Side-chain recognition between a helical minibinder and an archaeal DUF1805 protein

The target, an archaeal DUF1805 domain-containing protein: MIQIENLSVEGEIYTGIKIDTKPAPIVLITGKKGFLMCGYLNMEAADKTGASAVSISGVNTFDDLLNKDVVKISAKARESGVKEGMKGREALRFL

The starting binder, 75 residues long: MEEFVREELEEFDSLDLNEEERQEEAQVIRRRVFQRLLDDYEEALEEGEDEEEAFERFLDRLFNAQIEMHRRFNA

A model of the two together, with the target as the first chain:
């Protein structure tokens, strides 16, 4: 099953996407030019394409993405100001 | 970029849509593209492909499609 939802985060609207795969779903939230994603994110591919992306591990829901720490950061996202230890919701404004 | 994704995005570009209509159509296209990719993955498993290999290919296709669609929808 694929869920696509509008999410309000700190007064801005984002798109959340969840794909029901096993053992854990694929979950991501799109920003302006980049996105937050679960640990399935291929960061090497993100860097090769110049994508502004971060990954957050151990997530099953959109709230998990927003409330847990960023663990990997693409080069473009780091240039924009994202740092390890930010919560997903904090990183979104840079993405 | 995969051909079917390119076809979806070219059709999207040809529409004369206001901003609200663009956002609605973008969601329709995302659902259609991701559903196709998920269906292909499930078909590969039914045909006996190794699950890890099929899933890695699915993730690669999904990631590439996401990047291309996101760039186009926010152009």
């Amino acid at each position: 099953m694929i869920q696509i939802e509008n999410l309000s985060v700190e007064g801005e609207i984002y798109t959340g996407i969840k794909i029901d795969t096993k053992p854990a779903p694929i979950v991501l939230i799109t920003g302006k030019k980049g996105f937050l994603m679960c640990g399935y994110l291929n960061m090497e591919a993100a860097d090769k394409t110049g994508a502004s992306a971060v990954s957050i591990s151990g997530v099953n829901t959109f709230d998990d993405l927003l409330n847990k720490d960023v663990v990997k950061i693409s080069a473009k996202a780091r240039e924009s100001g994202v740092k390890e230890g930010m919560k997903g919701r904090e990183a979104l404004r840079f993405l | 970029m995969e051909e079917f994704v390119r076809e979806e995005l070219e059709e999207f570009d040809s529409l004369d849509l206001n901003e609200e209509e663009r956002q609605e159509e973008a969601q329709v296209i995302r659902r259609r593209v991701f559903q196709r990719l998920l269906d292909d993955y499930e078909e590969a498993l039914e045909e006996g492909e190794d699950e890890e290999e099929a899933f890695e290919r699915f993730l690669d296709r999904l990631f590439n499609a996401q990047i291309e669609m996101h760039r186009r929808f926010n152009a």

The site was a largely hydrophobic face of the target. Binder helix 2 lay against the strand residues I2, I17 and I19 and made hydrogen bonds near the target's N-terminus. Helix 3 ran from target T21 and Y40, over I26, L28 and F35, to the G31–G34 loop. All structures and binding outcomes here are computer predictions, not measurements. Each candidate was made from the best design so far, the current lead, and compared with it.

1. With R31L and F55G, the binder was predicted to bind far worse. In helix 2, R31 had hydrogen-bonded to the backbone of target I2, while F55 in helix 3 had packed on target T21 and Y40. No reliable pose emerged. Glycine removes the side chain and favors helices poorly, a plausible cause, although both anchors changed at once.

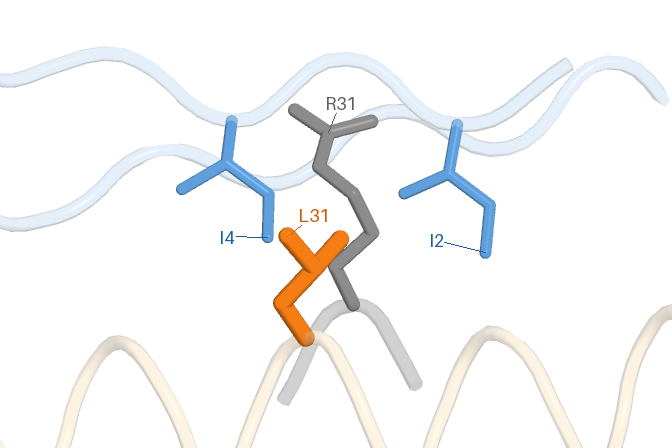
R31L near target I2 and I4, with the old side chain gray, the new one orange and target residues blue. Each close-up shows one of several predicted models, with close polar atoms joined by dashes; the discussion ignores those that don't recur across predictions.

2. R31M and F55V brought a predicted loss. The binder shifted: M31 lay against target I4, E5, N6 and T15, and V55 met I26 instead of T21 and Y40. Binder F34 lost target I19, and F58 lost I26. Valine may have been too short to hold the phenylalanine's place.

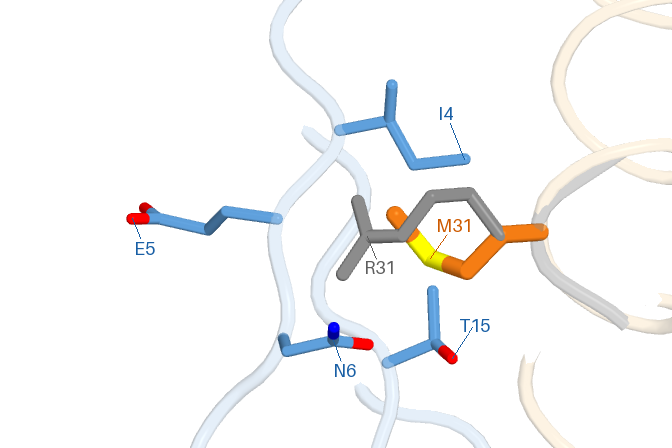
R31M with target I4, E5, N6 and T15, the old binder laid onto the new pose.

3. Pairing R31L with L62I left the prediction about level, and the lead stayed. L31 traded the hydrogen bond for packing on target I2; I62 kept target I19 but lost I26. Since leucine was tolerated at 31 here, F55G became the likelier cause of the first candidate's result.

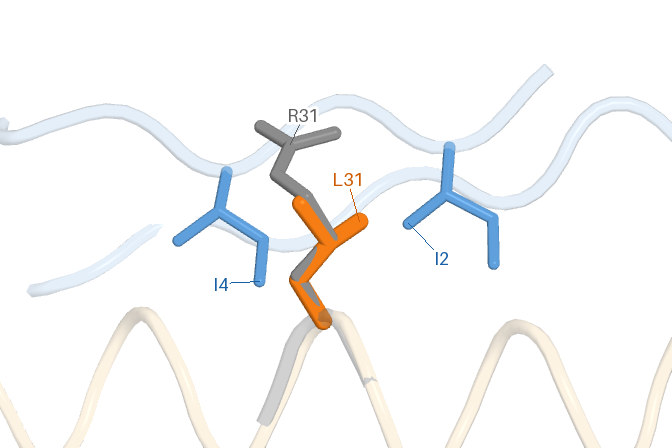
R31L beside target I2 and I4.

4. F34M and H70F made no appreciable difference to the modelled interface. M34 held target I17 but let go of I19, which binder F58 picked up. F70 packed along the target's G31–G34 loop without histidine's hydrogen bonds to the G31 and K32 backbone. Nonpolar contact may have offset those bonds.

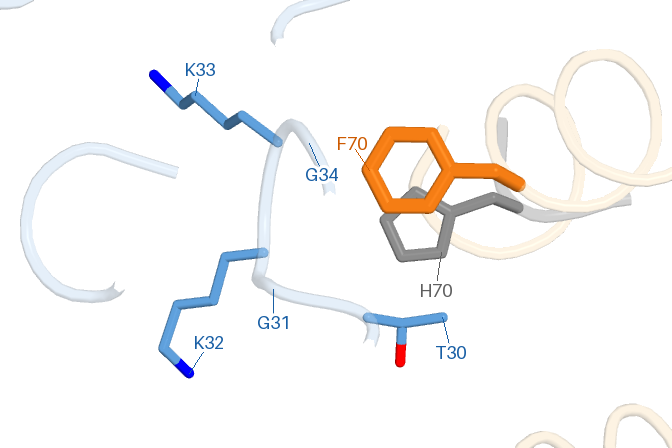
H70F with target T30, G31, K32, K33 and G34.

5. The modelled interface deteriorated sharply with F34K and L59I. The binder docked differently, with K34 hydrogen-bonding to target T15 and T30 instead of covering I17 and I19. I59 met target F35, whereas L59 had packed on I26 and Y40. A charge is costly to bury against isoleucines, which could explain the move, though L59I may have contributed.

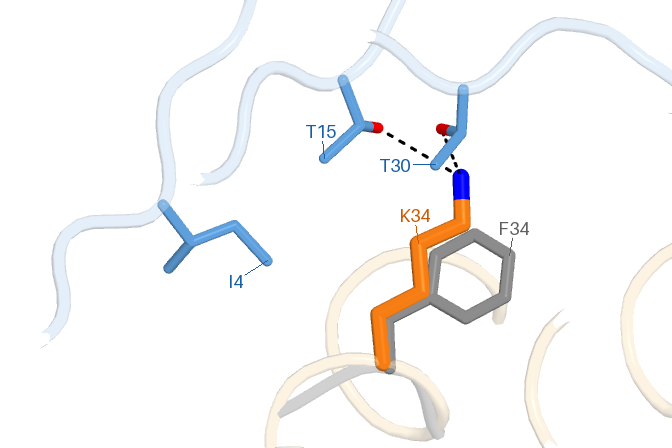
F34K with target I4, T15 and T30, the old binder laid onto the new pose.

6. Q27N with N74F came out roughly even in the prediction. The shorter N27 lost the hydrogen bonds to target N6 and T15 and packed on I4. Near the binder's C-terminus, F74 rested on target K32, which N74 had only grazed. Either both changes mattered little or they cancelled.

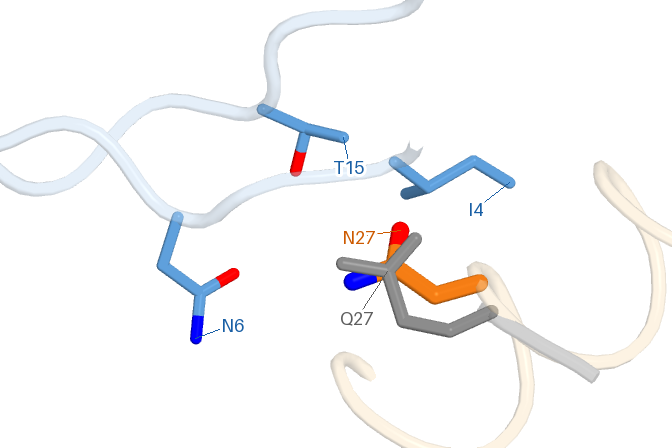
Q27N near target I4, N6 and T15.

7. Q27R and R30E were predicted to destabilize the complex. R27 kept a hydrogen bond to target N6 and packed on I4, but lost the bond to T15. E30, like R30, only brushed target I4, T15 and I17. A carboxylate beside isoleucines may be unfavorable, but the contacts gave no clear explanation.

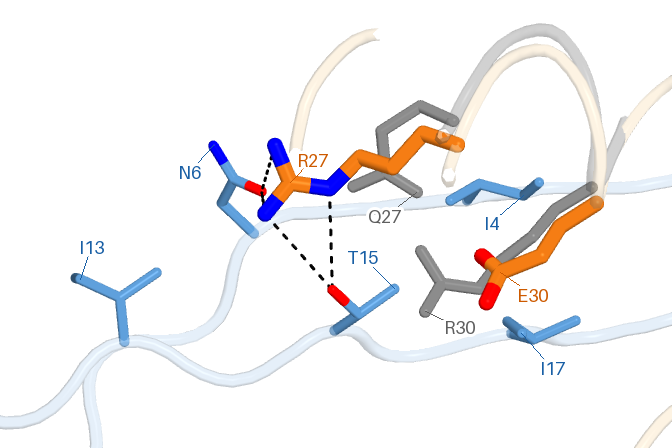
Q27R and R30E with target I4, N6, I13, T15 and I17.

8. A large predicted loss followed Q35N and F58W. Binder Q35 had packed on target I2, and F58 on I26, but the candidate could not be placed with confidence. Tryptophan may have crowded the interface, or the shorter asparagine may have weakened helix 2 and its contact with I2.

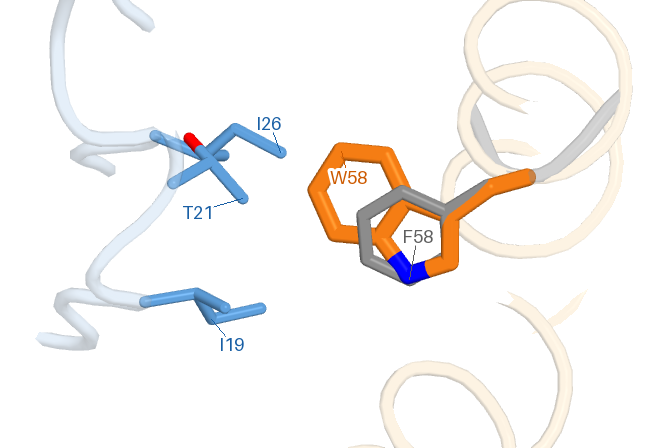
F58W near target I19, T21 and I26, the candidate laid onto the earlier design's pose.

9. Predicted binding held steady with R31M and H70Y. M31 packed on target I2 and I4 in place of arginine's hydrogen bond. Y70 lay along target K32, K33 and G34 and bonded to their backbone. That loop evidently accepted several kinds of ring, and the tolerance of M31 pointed to F55V as the second candidate's liability.

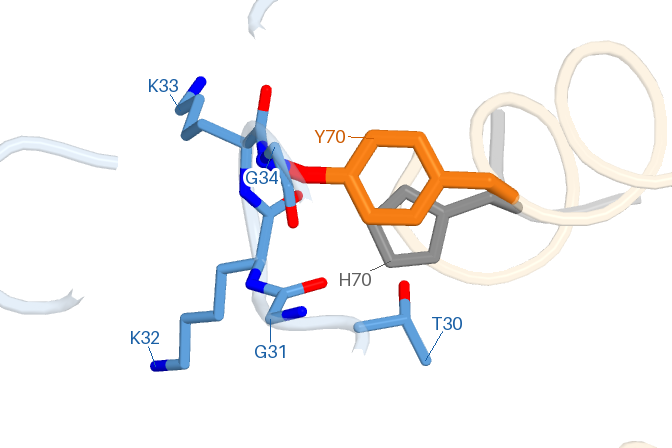
H70Y with target T30, G31, K32, K33 and G34.

10. The candidate carrying L38W and F58V came out behind in the prediction. W38 added target T21 to leucine's partners, I2 and I19, but V58 lost I26 and found no lasting replacement. Binder L62 also lost I26, F34 lost I19, and R31 lost its hydrogen bond. Extra bulk on helix 2 apparently could not replace that packing, and may have disturbed it.

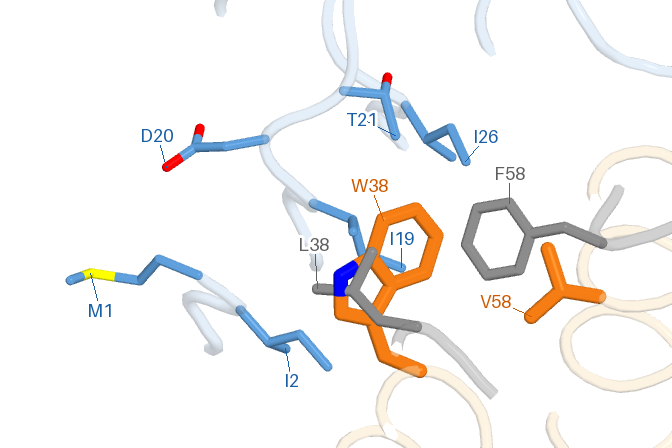
L38W and F58V with target M1, I2, I19, D20, T21 and I26.

11. With F34Y and L62Y, the binder was predicted to bind worse. Both tyrosines retained their predecessors' partners, target I17 and I19 for Y34, and I19 and I26 for Y62, which also reached M37. Lost contacts therefore did not account for the result. Burying hydroxyl groups in this nonpolar patch may have been the cost.

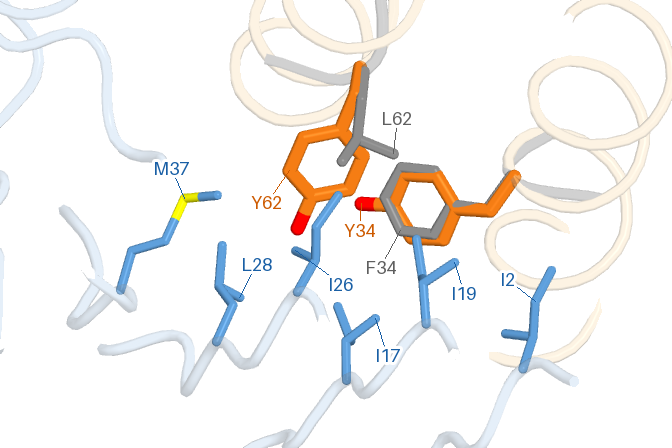
L62Y and F34Y with target I2, I17, I19, I26, L28 and M37.

12. Q66F and E68N produced a predicted gain and were carried forward in a new lead. In helix 3, Q66 had packed on target L28 and F35; F66 kept both and reached I17 and T30. Neither residue at 68 made sustained contact with the target. Replacing an amide with a ring on this hydrophobic surface was the likelier source of the gain, though the mutations were not tested separately.

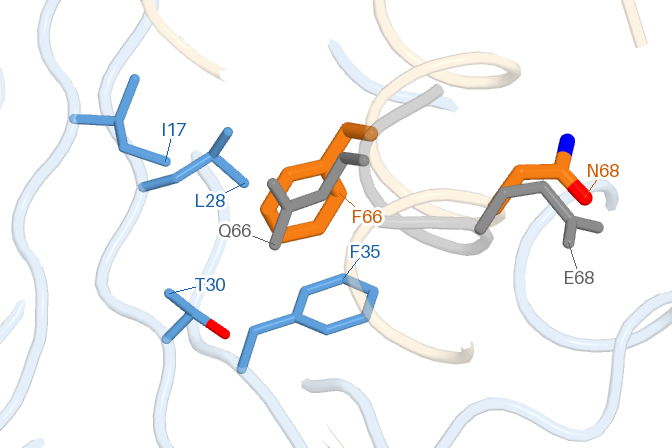
Q66F and E68N, with target I17, L28, T30 and F35.

13. The modelled interface improved with R30Y and I67W, and this candidate became the current lead. Y30 packed on target I17, which arginine had merely skimmed, while binder F66 gave up that contact. I67 had rested on target T49; W67 spanned F35, T49 and A51. Both rings plausibly buried more nonpolar surface, so neither could take sole credit.

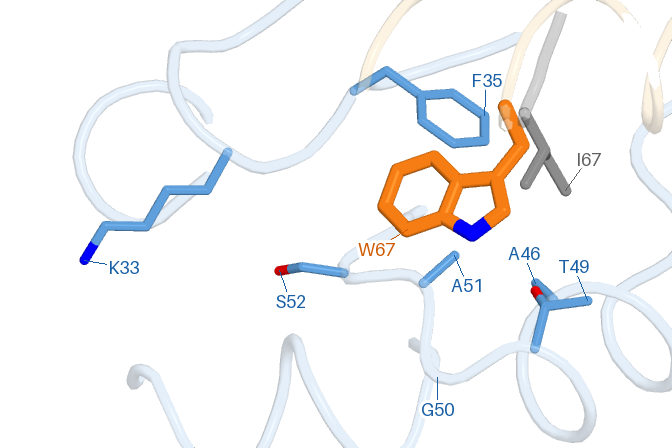
I67W with target K33, F35, A46, T49, G50, A51 and S52.

14. Y30H and F63W fell far behind in the prediction. H30 still packed on target I17, and W63 met the same target residues as F63: F35, L41, A45 and A46. Binder H70 rearranged slightly, but the contacts did not explain so large a drop. The pocket may have been too tight for tryptophan, or histidine too polar for I17.

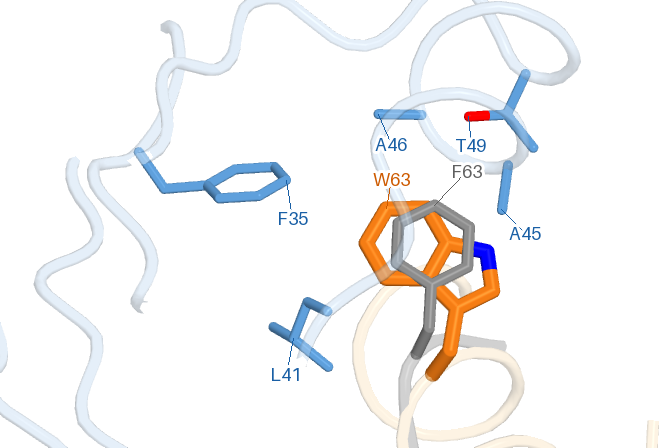
F63W with target F35, L41, A45, A46 and T49.

15. Q23R together with R31M was predicted to stabilize the complex, and both passed into the next lead. Q23 had made no persistent contact, whereas R23 packed on target I13, presumably through its long aliphatic stem. M31 exchanged the backbone hydrogen bond for packing on target I2 and I4. Methionine had brought no gain in its earlier pairings, so R23 or the changed background may have made the difference.

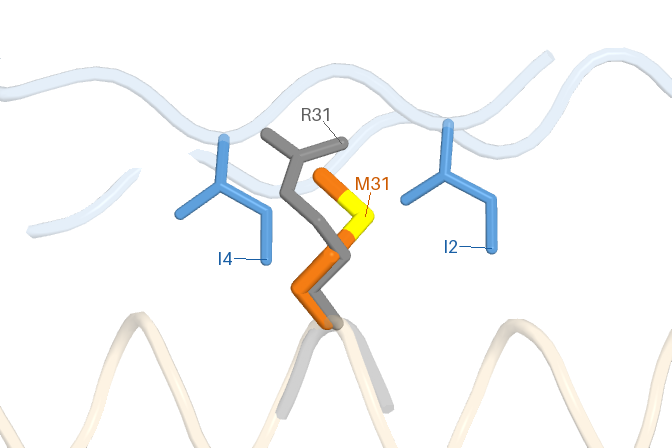
R31M beside target I2 and I4.

16. Predicted binding dropped steeply with R23Y and F66R. R23 had lain on target I13, and F66 on L28, T30 and F35; the candidate had no dependable pose. Forcing a charge onto that hydrophobic surface seemed more damaging than changing the peripheral contact, though either could have played a part.

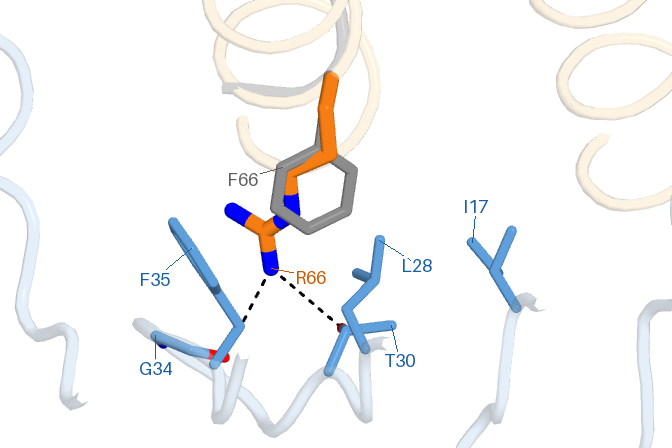
F66R near target I17, L28, T30, G34 and F35.

17. F58Y and F66N gave a large predicted loss. Y58 still packed on target I26, but N66 scarcely reached L28, T30 and F35. On helix 2, R23 lost target I13 and Q27 lost T15. The short, polar asparagine probably left the patch poorly covered, and the hydroxyl of Y58 may have added a penalty.

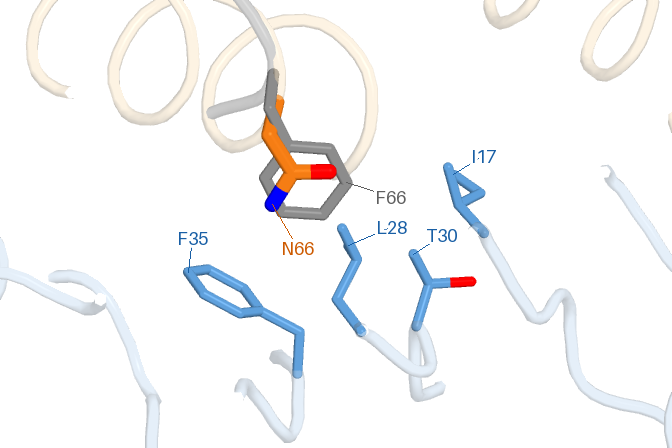
F66N with target I17, L28, T30 and F35.

The best design overall was candidate 15, which carried Q23R, R30Y, R31M, Q66F, I67W and E68N. It had a confidently modelled interface and was predicted to bind far better than the start.

Its sequence: MEEFVREELEEFDSLDLNEEERREEAQVIYMRVFQRLLDDYEEALEEGEDEEEAFERFLDRLFNAFWNMHRRFNA

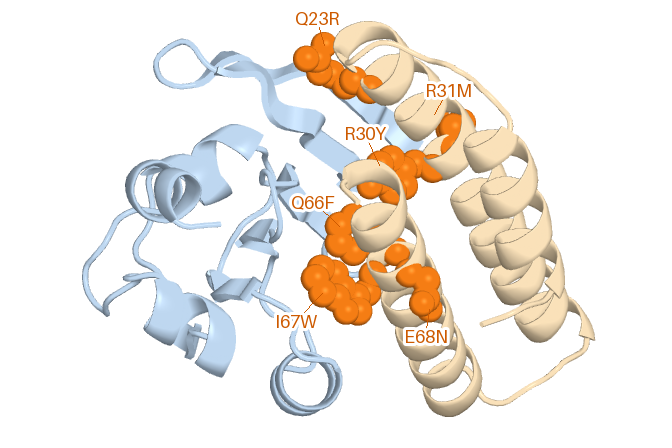
The final complex, target pale blue and binder pale orange, with side chains that differ from the start as orange spheres.

The predictions favored broad, well-fitted hydrophobic coverage of this target. On binder helix 3, that meant F55 against target T21 and Y40; F58, L59 and L62 around I26; F63 against L41, A45 and A46; F66 over L28 and F35; and W67 between F35, T49 and A51. On helix 2, it meant Y30, F34 and L38 across target I17 and I19, with M31 on I2 and I4.

Polar groups suited the edges, where binder Q27 bonded to target N6 and T15, R23 lay on I13, and H70 bonded to the loop backbone. Position 70 also tolerated phenylalanine or tyrosine.

Because mutations came in pairs, the cautions are inferences. The predictions argued against small residues at binder positions 55 and 58, charge at 34 or 66, asparagine at 66, tyrosines at 34 and 62 together, and tryptophan at 58 or 63. Larger rings were favored where hydrophobic surface remained to be covered, and disfavored where the existing side chain already appeared to fit.